Researcher: The target is a hemerythrin-like domain-containing protein from Desulfovibrionales, possibly a single domain of it.

Target sequence: MRMAYLDWDERMGIGHEVIDAQHRQLVVLINDLAEAAERGAERRELGQLIRAFCDYSSEHFSTEQGLMDSRDYPEYFQQVDGHEECSTQALDFYREYINGRDVSLRDFLVFVATWFQEHTMRVDQTLRKYLKKKAASAPATP

Starting nanobody, numbered sequentially along the chain: DVQLVESGGGLVQPGGSLRLSCAASESTLSDYAIAWYRQGPGEQRELVAVIFRKGRTMYADSVKGRFTISRDNAKNMVYLLMSNLRPEDTAVYYCNRFFHRPWGQGTQVTVSS

Backbone model:
């Protein structure tokens, strides 16, 4: 089975040290799963990698949501909805996978890679602008 | 454990349109992300489009801008509207829960001049 994987693109970063490190780690996790699938890893190993993606993406979404204020970030609900969609689909896939259901790991990898590119290169660039604007509005500290 | 039935295929000229339908016999489709897949002659099955529970969509690059996936939860239906059809769209089309392997016979779409 031949699986596509992600190359880091500078547009996946937003200039926030923690978020950019988490984006790089998500690339690593997606690529680790793709590599394991291509070499025919056992179902147990693949399941652990899928769970690692679910757990880490949930942590990452919490970090991003902690940077947003629903009262002044215009894209707050749209971004939270995107996080929920990824989390729901990844957890649904994981549950079906560990229960032995006949599900497509290839389709899962296409989903998470496509979602990650859209999330980082488009959606998070709105968060980048918000954070830059918010920092410019902060009172100067003596 | 979700059984889906495809319909609406047929023979059409290049540039034409078709609407495919996906119906569940025993399950509520609004609980699931639903995908359309296709398999052309001598080709592997490929993902065409997905509609998620909250209505967001995802498309393969080859059909983006020409195909529209939609859902009508009141009728328990998912549709694939195919416009500006090309000969390379010729395939058997299948629907299923996203990630799940297609079931049944599918519905044949043939685009020929």
């Amino acid at each position: 089975m031949r699986m596509a994987y992600l190359d880091w693109d500078e547009r996946m970063g937003i200039g926030h040290e923690v978020i950019d490190a988490q984006h790089r780690q998500l690339v690593v996790l997606i690529n680790d799963l793709a590599e394991a699938a291509e070499r025919g890893a056992e179902r147990r190993e693949l399941g652990q990698l899928i769970r690692a993606f679910c757990d880490y993406s949930s942590e990452h979404f919490s970090t991003e949501q902690g940077l947003m204020d629903s009262r002044d970030y215009p894209e707050y609900f749209q971004q939270v909805d995107g996080h929920e969609e990824c989390s729901t689909q990844a957890l649904d896939f994981y549950r079906e996978y560990i229960n032995g259901r006949d599900v497509s790991l290839r389709d899962f990898l296409v989903f998470v890679a496509t979602w990650f590119q859209e999330h980082t290169m488009r959606v998070d660039q709105t968060l980048r602008k918000y954070l830059k604007k918010k920092a410019a509005s902060a009172p100067a500290t003596p | 454990d979700v059984q889906l039935v495809e319909s609406g295929g047929g023979l059409v000229q290049p540039g034409g349109s078709l609407r495919l339908s996906c119906a569940a016999s025993e399950s509520t489709l609004s609980d699931y992300a639903i995908a359309w897949y296709r398999q052309g002659p001598g080709e592997q099955r490929e993902l065409v489009a997905v509609i998620f529970r909250k209505g967001r969509t995802m498309y393969a690059d080859s059909v983006k801008g020409r195909f529209t996936i939609s859902r009508d939860n009141a009728k328990n239906m998912v549709y694939l509207l195919m416009s500006n059809l090309r000969p390379e769209d010729t395939a058997v089309y299948y629907c299923n829960r996203f990630f799940h392997r297609p079931w049944g016979q599918g519905t044949q779409v043939t685009v020929s001049s």

All structures and binding effects here are predictions, and none has been measured.

What does Arg101→Lys do in the binder's CDR3?

Modeller: Computed binding stays about level, so the starting design remains the parent. Like the arginine, lysine rests against the target's loop residue Asp102 and forms a salt bridge with it. Either positive side chain appears able to serve this acidic partner.

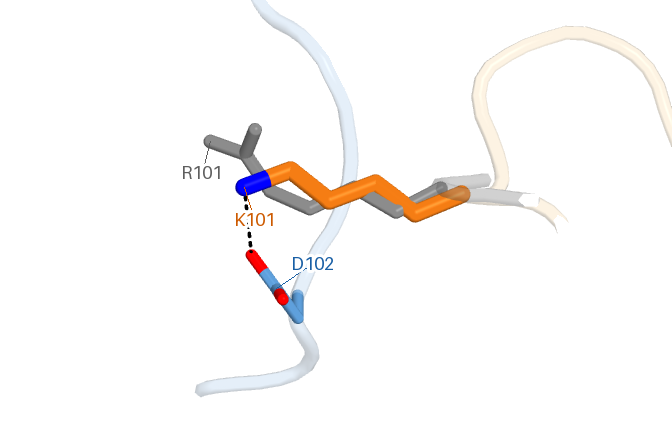
Arg101→Lys beside target Asp102, with the old side chain gray, the new one orange and target residues blue. Throughout, dashed lines are the polar contacts of just the one model drawn; some don't hold up in repeat predictions, and the text doesn't count them.

Researcher: What about Met58→Val, in CDR2?

Modeller: The predicted effect is strongly negative. Methionine lies against Phe111 and Thr114 on a target helix, whereas the valine variant has no reliable placement on the target. Valine is also hydrophobic, but it is short and branched, so it may lack the necessary reach.

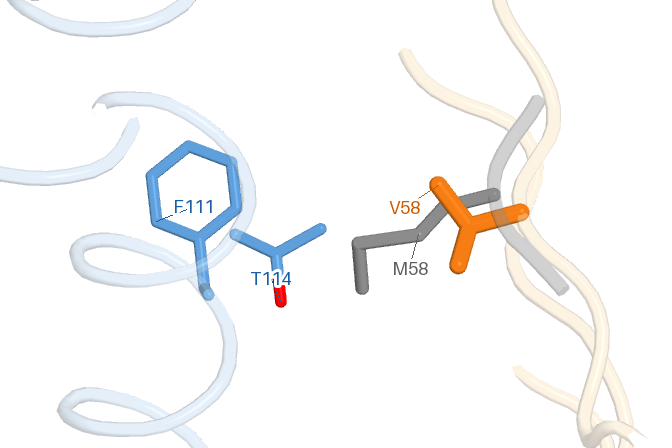
Met58→Val with target Phe111 and Thr114.

Researcher: And if CDR3 takes Arg101→Trp?

Modeller: Computed binding goes down sharply, and the complex can no longer be modelled with confidence. Tryptophan offers plenty of surface but no charge to pair with target Asp102. Losing the salt bridge is a plausible cause, and the bulky ring may add to the trouble.

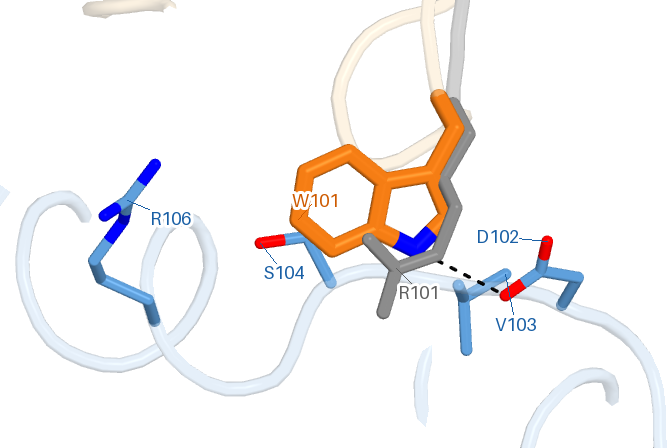
Arg101→Trp with target Asp102, Val103, Ser104 and Arg106.

Researcher: How does Phe99→His fare, also in CDR3?

Modeller: It has a large negative predicted effect. The parent's phenylalanine sits among target Gln89, Phe93, Asp107, Phe108 and Phe111, while its backbone hydrogen-bonds to that of target Ser104. With histidine, the binding arrangement becomes uncertain. A polar ring probably suits this phenylalanine-rich patch poorly.

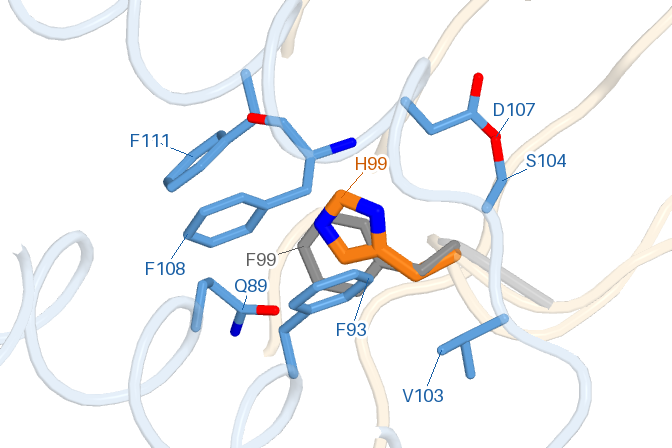
Phe99→His laid onto the parent's pose, with target residues including Phe93, Phe108 and Phe111.

Researcher: What happens with Phe99→Met?

Modeller: Computed binding goes up, and this variant becomes the parent. Methionine keeps the packing against target Phe93, Asp107, Phe108 and Phe111, along with the backbone bond to Ser104, but gives up Gln89. The binder's neighbouring Phe98 also gains contact with target Asp107. An aromatic ring is evidently unnecessary, and a flexible nonpolar chain may settle more easily among the target's rings.

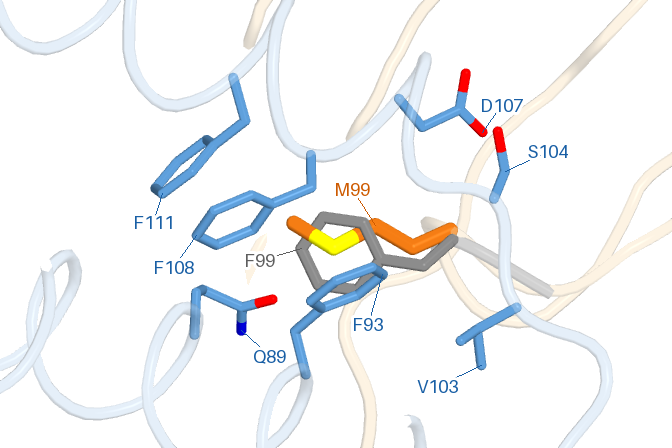
Phe99→Met with target residues including Gln89, Phe93, Phe108 and Phe111.

Researcher: On that new parent, what does Arg101→Gly do?

Modeller: The predicted effect is negative, by a wide margin. Glycine makes a backbone-to-backbone hydrogen bond with target Asp102, but the arginine's packing and salt bridge are gone. The new bond seems a poor substitute for the charge pair, and glycine may also loosen the loop.

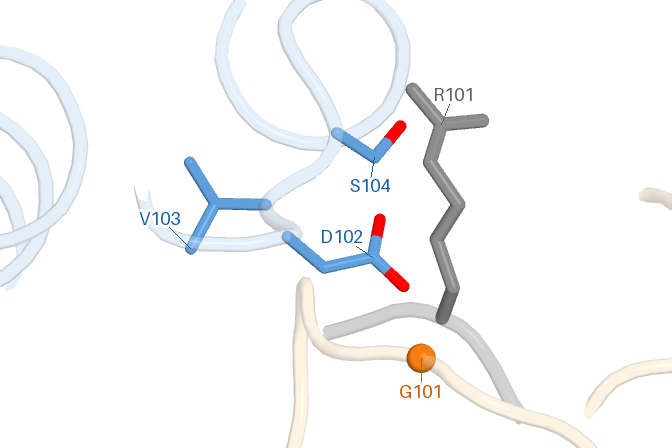
Arg101→Gly with target Asp102, Val103 and Ser104.

Researcher: Back in CDR2, how about Met58→Arg?

Modeller: There is little change in computed binding, and the parent keeps its methionine. Arginine trades packing on target Thr114 for a salt bridge with Glu118. Elsewhere, binder Arg53 picks up target Thr88, while binder Phe98 loses target Asp107. Taken with the valine result, this suggests that position 58 needs a long side chain, which can earn its place through either packing or charge.

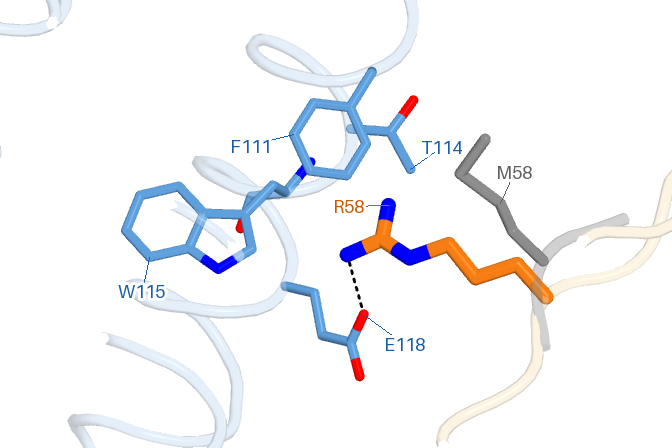
Met58→Arg with target Phe111, Thr114, Trp115 and Glu118.

Researcher: What is the result of Arg101→Gln?

Modeller: Computed binding goes down a long way. Glutamine still lies against target Asp102 but, being neutral, cannot form the salt bridge. Tryptophan, glycine and glutamine differ greatly in size and all fare badly, while lysine holds level, so positive charge is the likeliest requirement here.

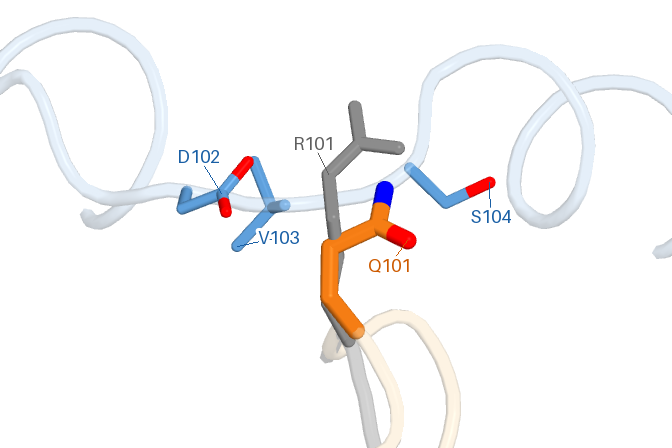
Arg101→Gln with target Asp102, Val103 and Ser104.

Researcher: And Phe98→Pro, in CDR3?

Modeller: The predicted effect is strongly positive, so the parent now carries both Pro98 and Met99. Proline keeps the phenylalanine's contact with target Phe111 and drops the one with Asp107.

The wider changes involve the binder's framework. Gln44 now packs against target Arg106, Arg45 makes a backbone hydrogen bond to that same residue, and Leu47 meets target Val110. In exchange, binder Tyr37 loses its hydrogen bond to target Asp107, binder Phe52 leaves target Gln89, and binder Met99 loses its backbone bond to target Ser104. A smaller, more rigid residue may reshape CDR3 and let the framework settle against the helix, though no single contact can be credited.

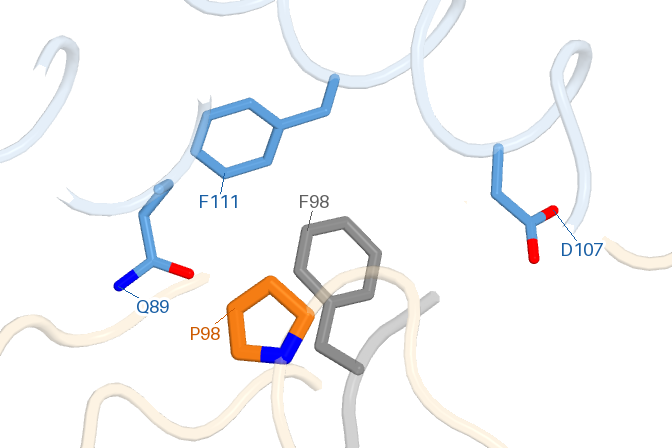
Phe98→Pro with target Gln89, Asp107 and Phe111.

Researcher: What does Val50→Pro do in CDR2?

Modeller: Here computed binding goes down steeply. Valine only grazes target Phe111, and proline has no lasting contact with the target. Binder Met58 comes away from target Phe111 and Thr114, although binder Leu47 gains Phe111 and binder Gln44 hydrogen-bonds to target Arg106. Proline lacks a backbone amide hydrogen and may distort the strand that supports CDR2, which would make the damage indirect.

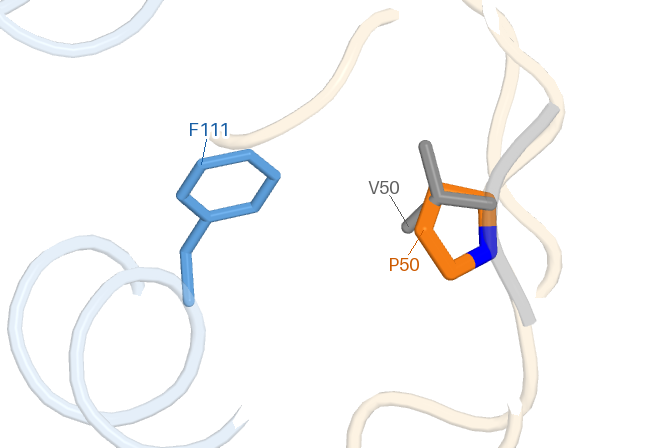
Val50→Pro with target Phe111.

Researcher: How does Tyr59→Arg compare, also in CDR2?

Modeller: The predicted effect is roughly neutral, and the parent stands. Both side chains merely brush target Thr114. Binder Lys54 gains packing on target Asp81, as does binder Arg101 on target Asp102, without evident benefit. Position 59 seems too peripheral for this swap to matter.

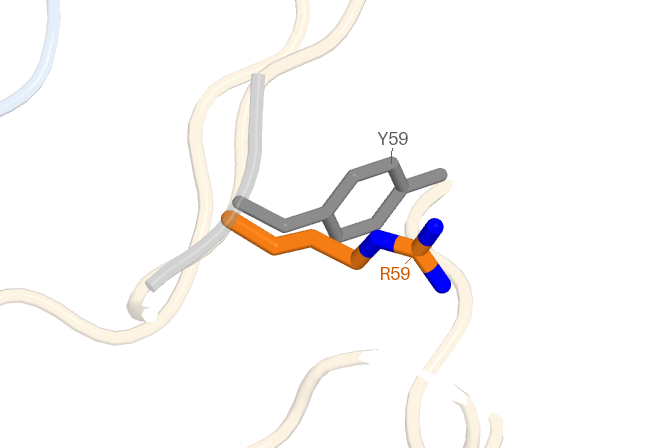
Tyr59→Arg, with no target residue near enough to be drawn.

Researcher: What about Arg56→Glu in the same loop?

Modeller: That gives a large drop in computed binding. Arginine packs against target Gly82 and Glu85 and forms a salt bridge with the latter. The glutamate variant has no dependable docked position. Reversing the charge beside an acidic stretch of helix probably turns attraction into repulsion.

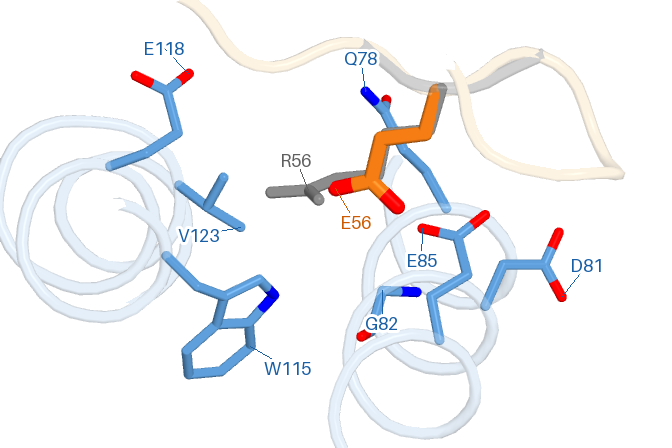
Arg56→Glu laid onto the parent's pose, with target residues including Asp81, Gly82 and Glu85.

Researcher: And Arg56→Lys?

Modeller: The predicted effect is again strongly negative. Lysine still touches target Gly82, but it loses Glu85 and puts its positive charge near target Arg122. Gains elsewhere do not compensate, including a salt bridge from binder Arg45 to target Asp107 and packing of binder His100 on target Glu96. Unlike position 101, this site seems to need more than charge, perhaps arginine's longer reach and broad, flat tip.

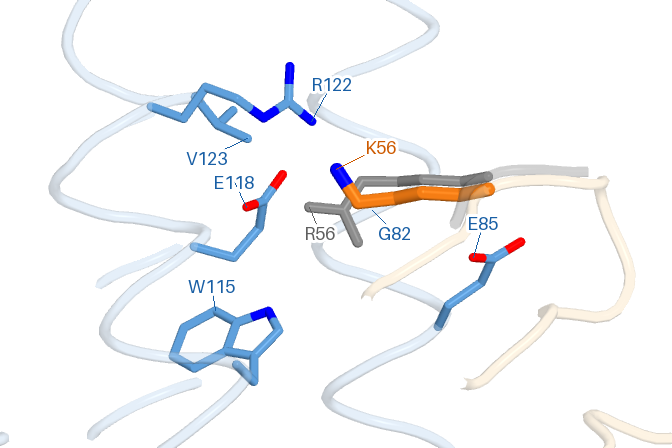
Arg56→Lys with target residues including Gly82, Glu85 and Arg122.

Researcher: What comes of Phe52→Ile, in CDR2?

Modeller: Computed binding goes down heavily. Phenylalanine spans target Glu85 and Phe111, whereas isoleucine lies against Asp81 and Glu85 and no longer reaches the aromatic partner. Binder Arg56 also loses its packing on target Gly82 and Glu85, and binder Leu47 shifts from target Val110 to Phe111. The ring may both cover Phe111 and help hold the neighbouring arginine in place.

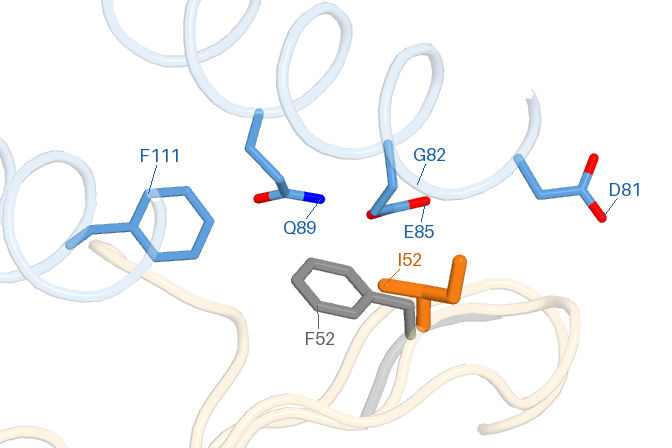
Phe52→Ile with target residues including Asp81, Glu85 and Phe111.

Researcher: In CDR3, what does Met99→Lys do?

Modeller: Its predicted effect is large and negative, and it leaves no trustworthy model of the complex. In this parent, methionine nestles among target Gln89, Phe93, Asp107, Phe108 and Phe111. Lysine is similarly long and flexible, but burying its charge among those rings is probably costly, even with Asp107 nearby. This agrees with the histidine result in pointing to a nonpolar site.

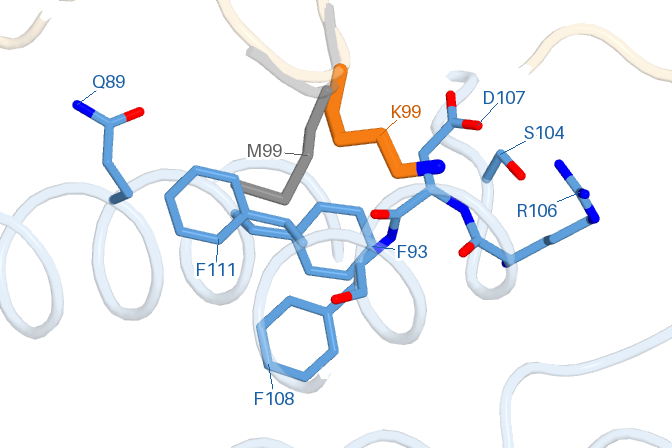
Met99→Lys laid onto the parent's pose, with target residues including Phe93, Asp107, Phe108 and Phe111.

Researcher: How about Arg97→Gln, near the base of CDR3?

Modeller: Computed binding hardly moves, so the parent is retained. Arginine's salt bridge with target Asp92 disappears, and glutamine finds no steady partner on the target. Binder Gln44 gains a hydrogen bond to target Arg106, and binder Lys54 packs against target Asp81. Either these offset the loss or the bridge contributes little.

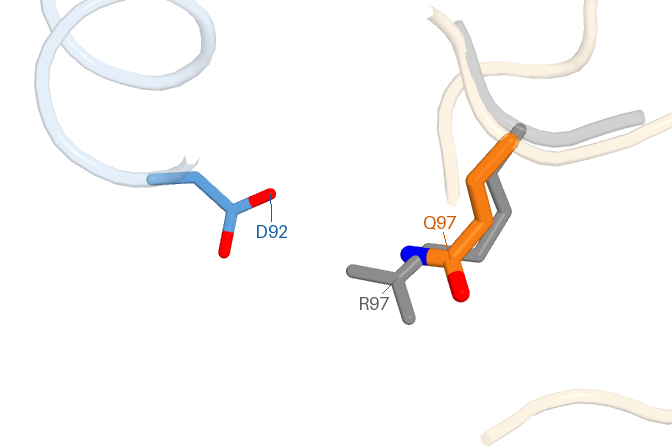
Arg97→Gln with target Asp92.

Researcher: And Arg97→Tyr?

Modeller: The predicted effect is negative. Tyrosine likewise gives up the salt bridge without making a stable contact of its own, but this time binder His100 also loses its hydrogen bond to target Asp92. Since glutamine is tolerated, the missing charge is unlikely to be the whole explanation. The bulky ring may disturb the loop enough to cost that neighbouring bond.

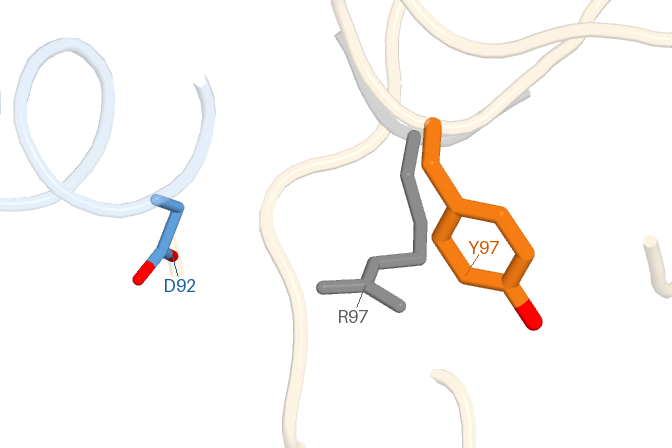
Arg97→Tyr with target Asp92.

Researcher: Which design is best overall?

Modeller: The one from round 9, carrying Phe98→Pro + Phe99→Met. Its computed binding is far above that of the starting nanobody, and its interface is predicted with confidence.

Final sequence: DVQLVESGGGLVQPGGSLRLSCAASESTLSDYAIAWYRQGPGEQRELVAVIFRKGRTMYADSVKGRFTISRDNAKNMVYLLMSNLRPEDTAVYYCNRPMHRPWGQGTQVTVSS

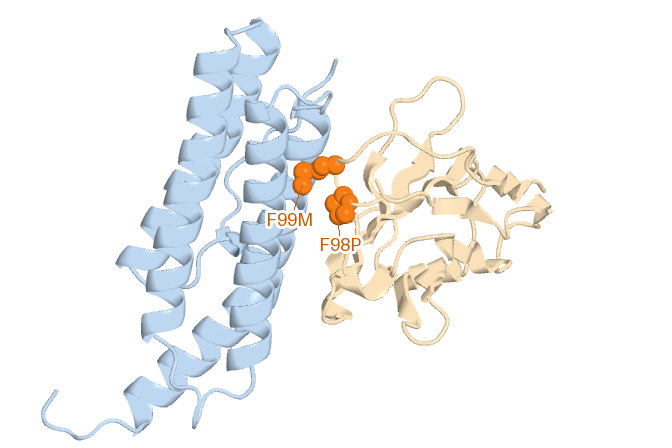
The whole final complex, with the target pale blue, the binder pale orange and the side chains that differ from the start as orange spheres.

Researcher: What does this target want from a binder?

Modeller: The predictions favor a nonpolar centre flanked by well-placed positive charges. In the centre, binder Met99 fits among target Phe93, Phe108 and Phe111, while binder Phe52, Met58 and Pro98 also gather on Phe111. Position 99 does best with flexible methionine, 52 prefers its aromatic ring to isoleucine, and 58 appears to need length. Proline at 98 is favored and comes with framework contacts from binder Gln44, Arg45 and Leu47 to target Arg106 and Val110.

Around that centre, the predictions favor arginine specifically at binder position 56, facing target Glu85, and either arginine or lysine at 101, facing target Asp102. The salt bridge from binder Arg97 to target Asp92 looks more dispensable.

The changes they disfavor are polar or charged residues at 99, a short branched chain at 58, a neutral residue at 101, lysine or glutamate at 56, tyrosine at 97 and proline at 50.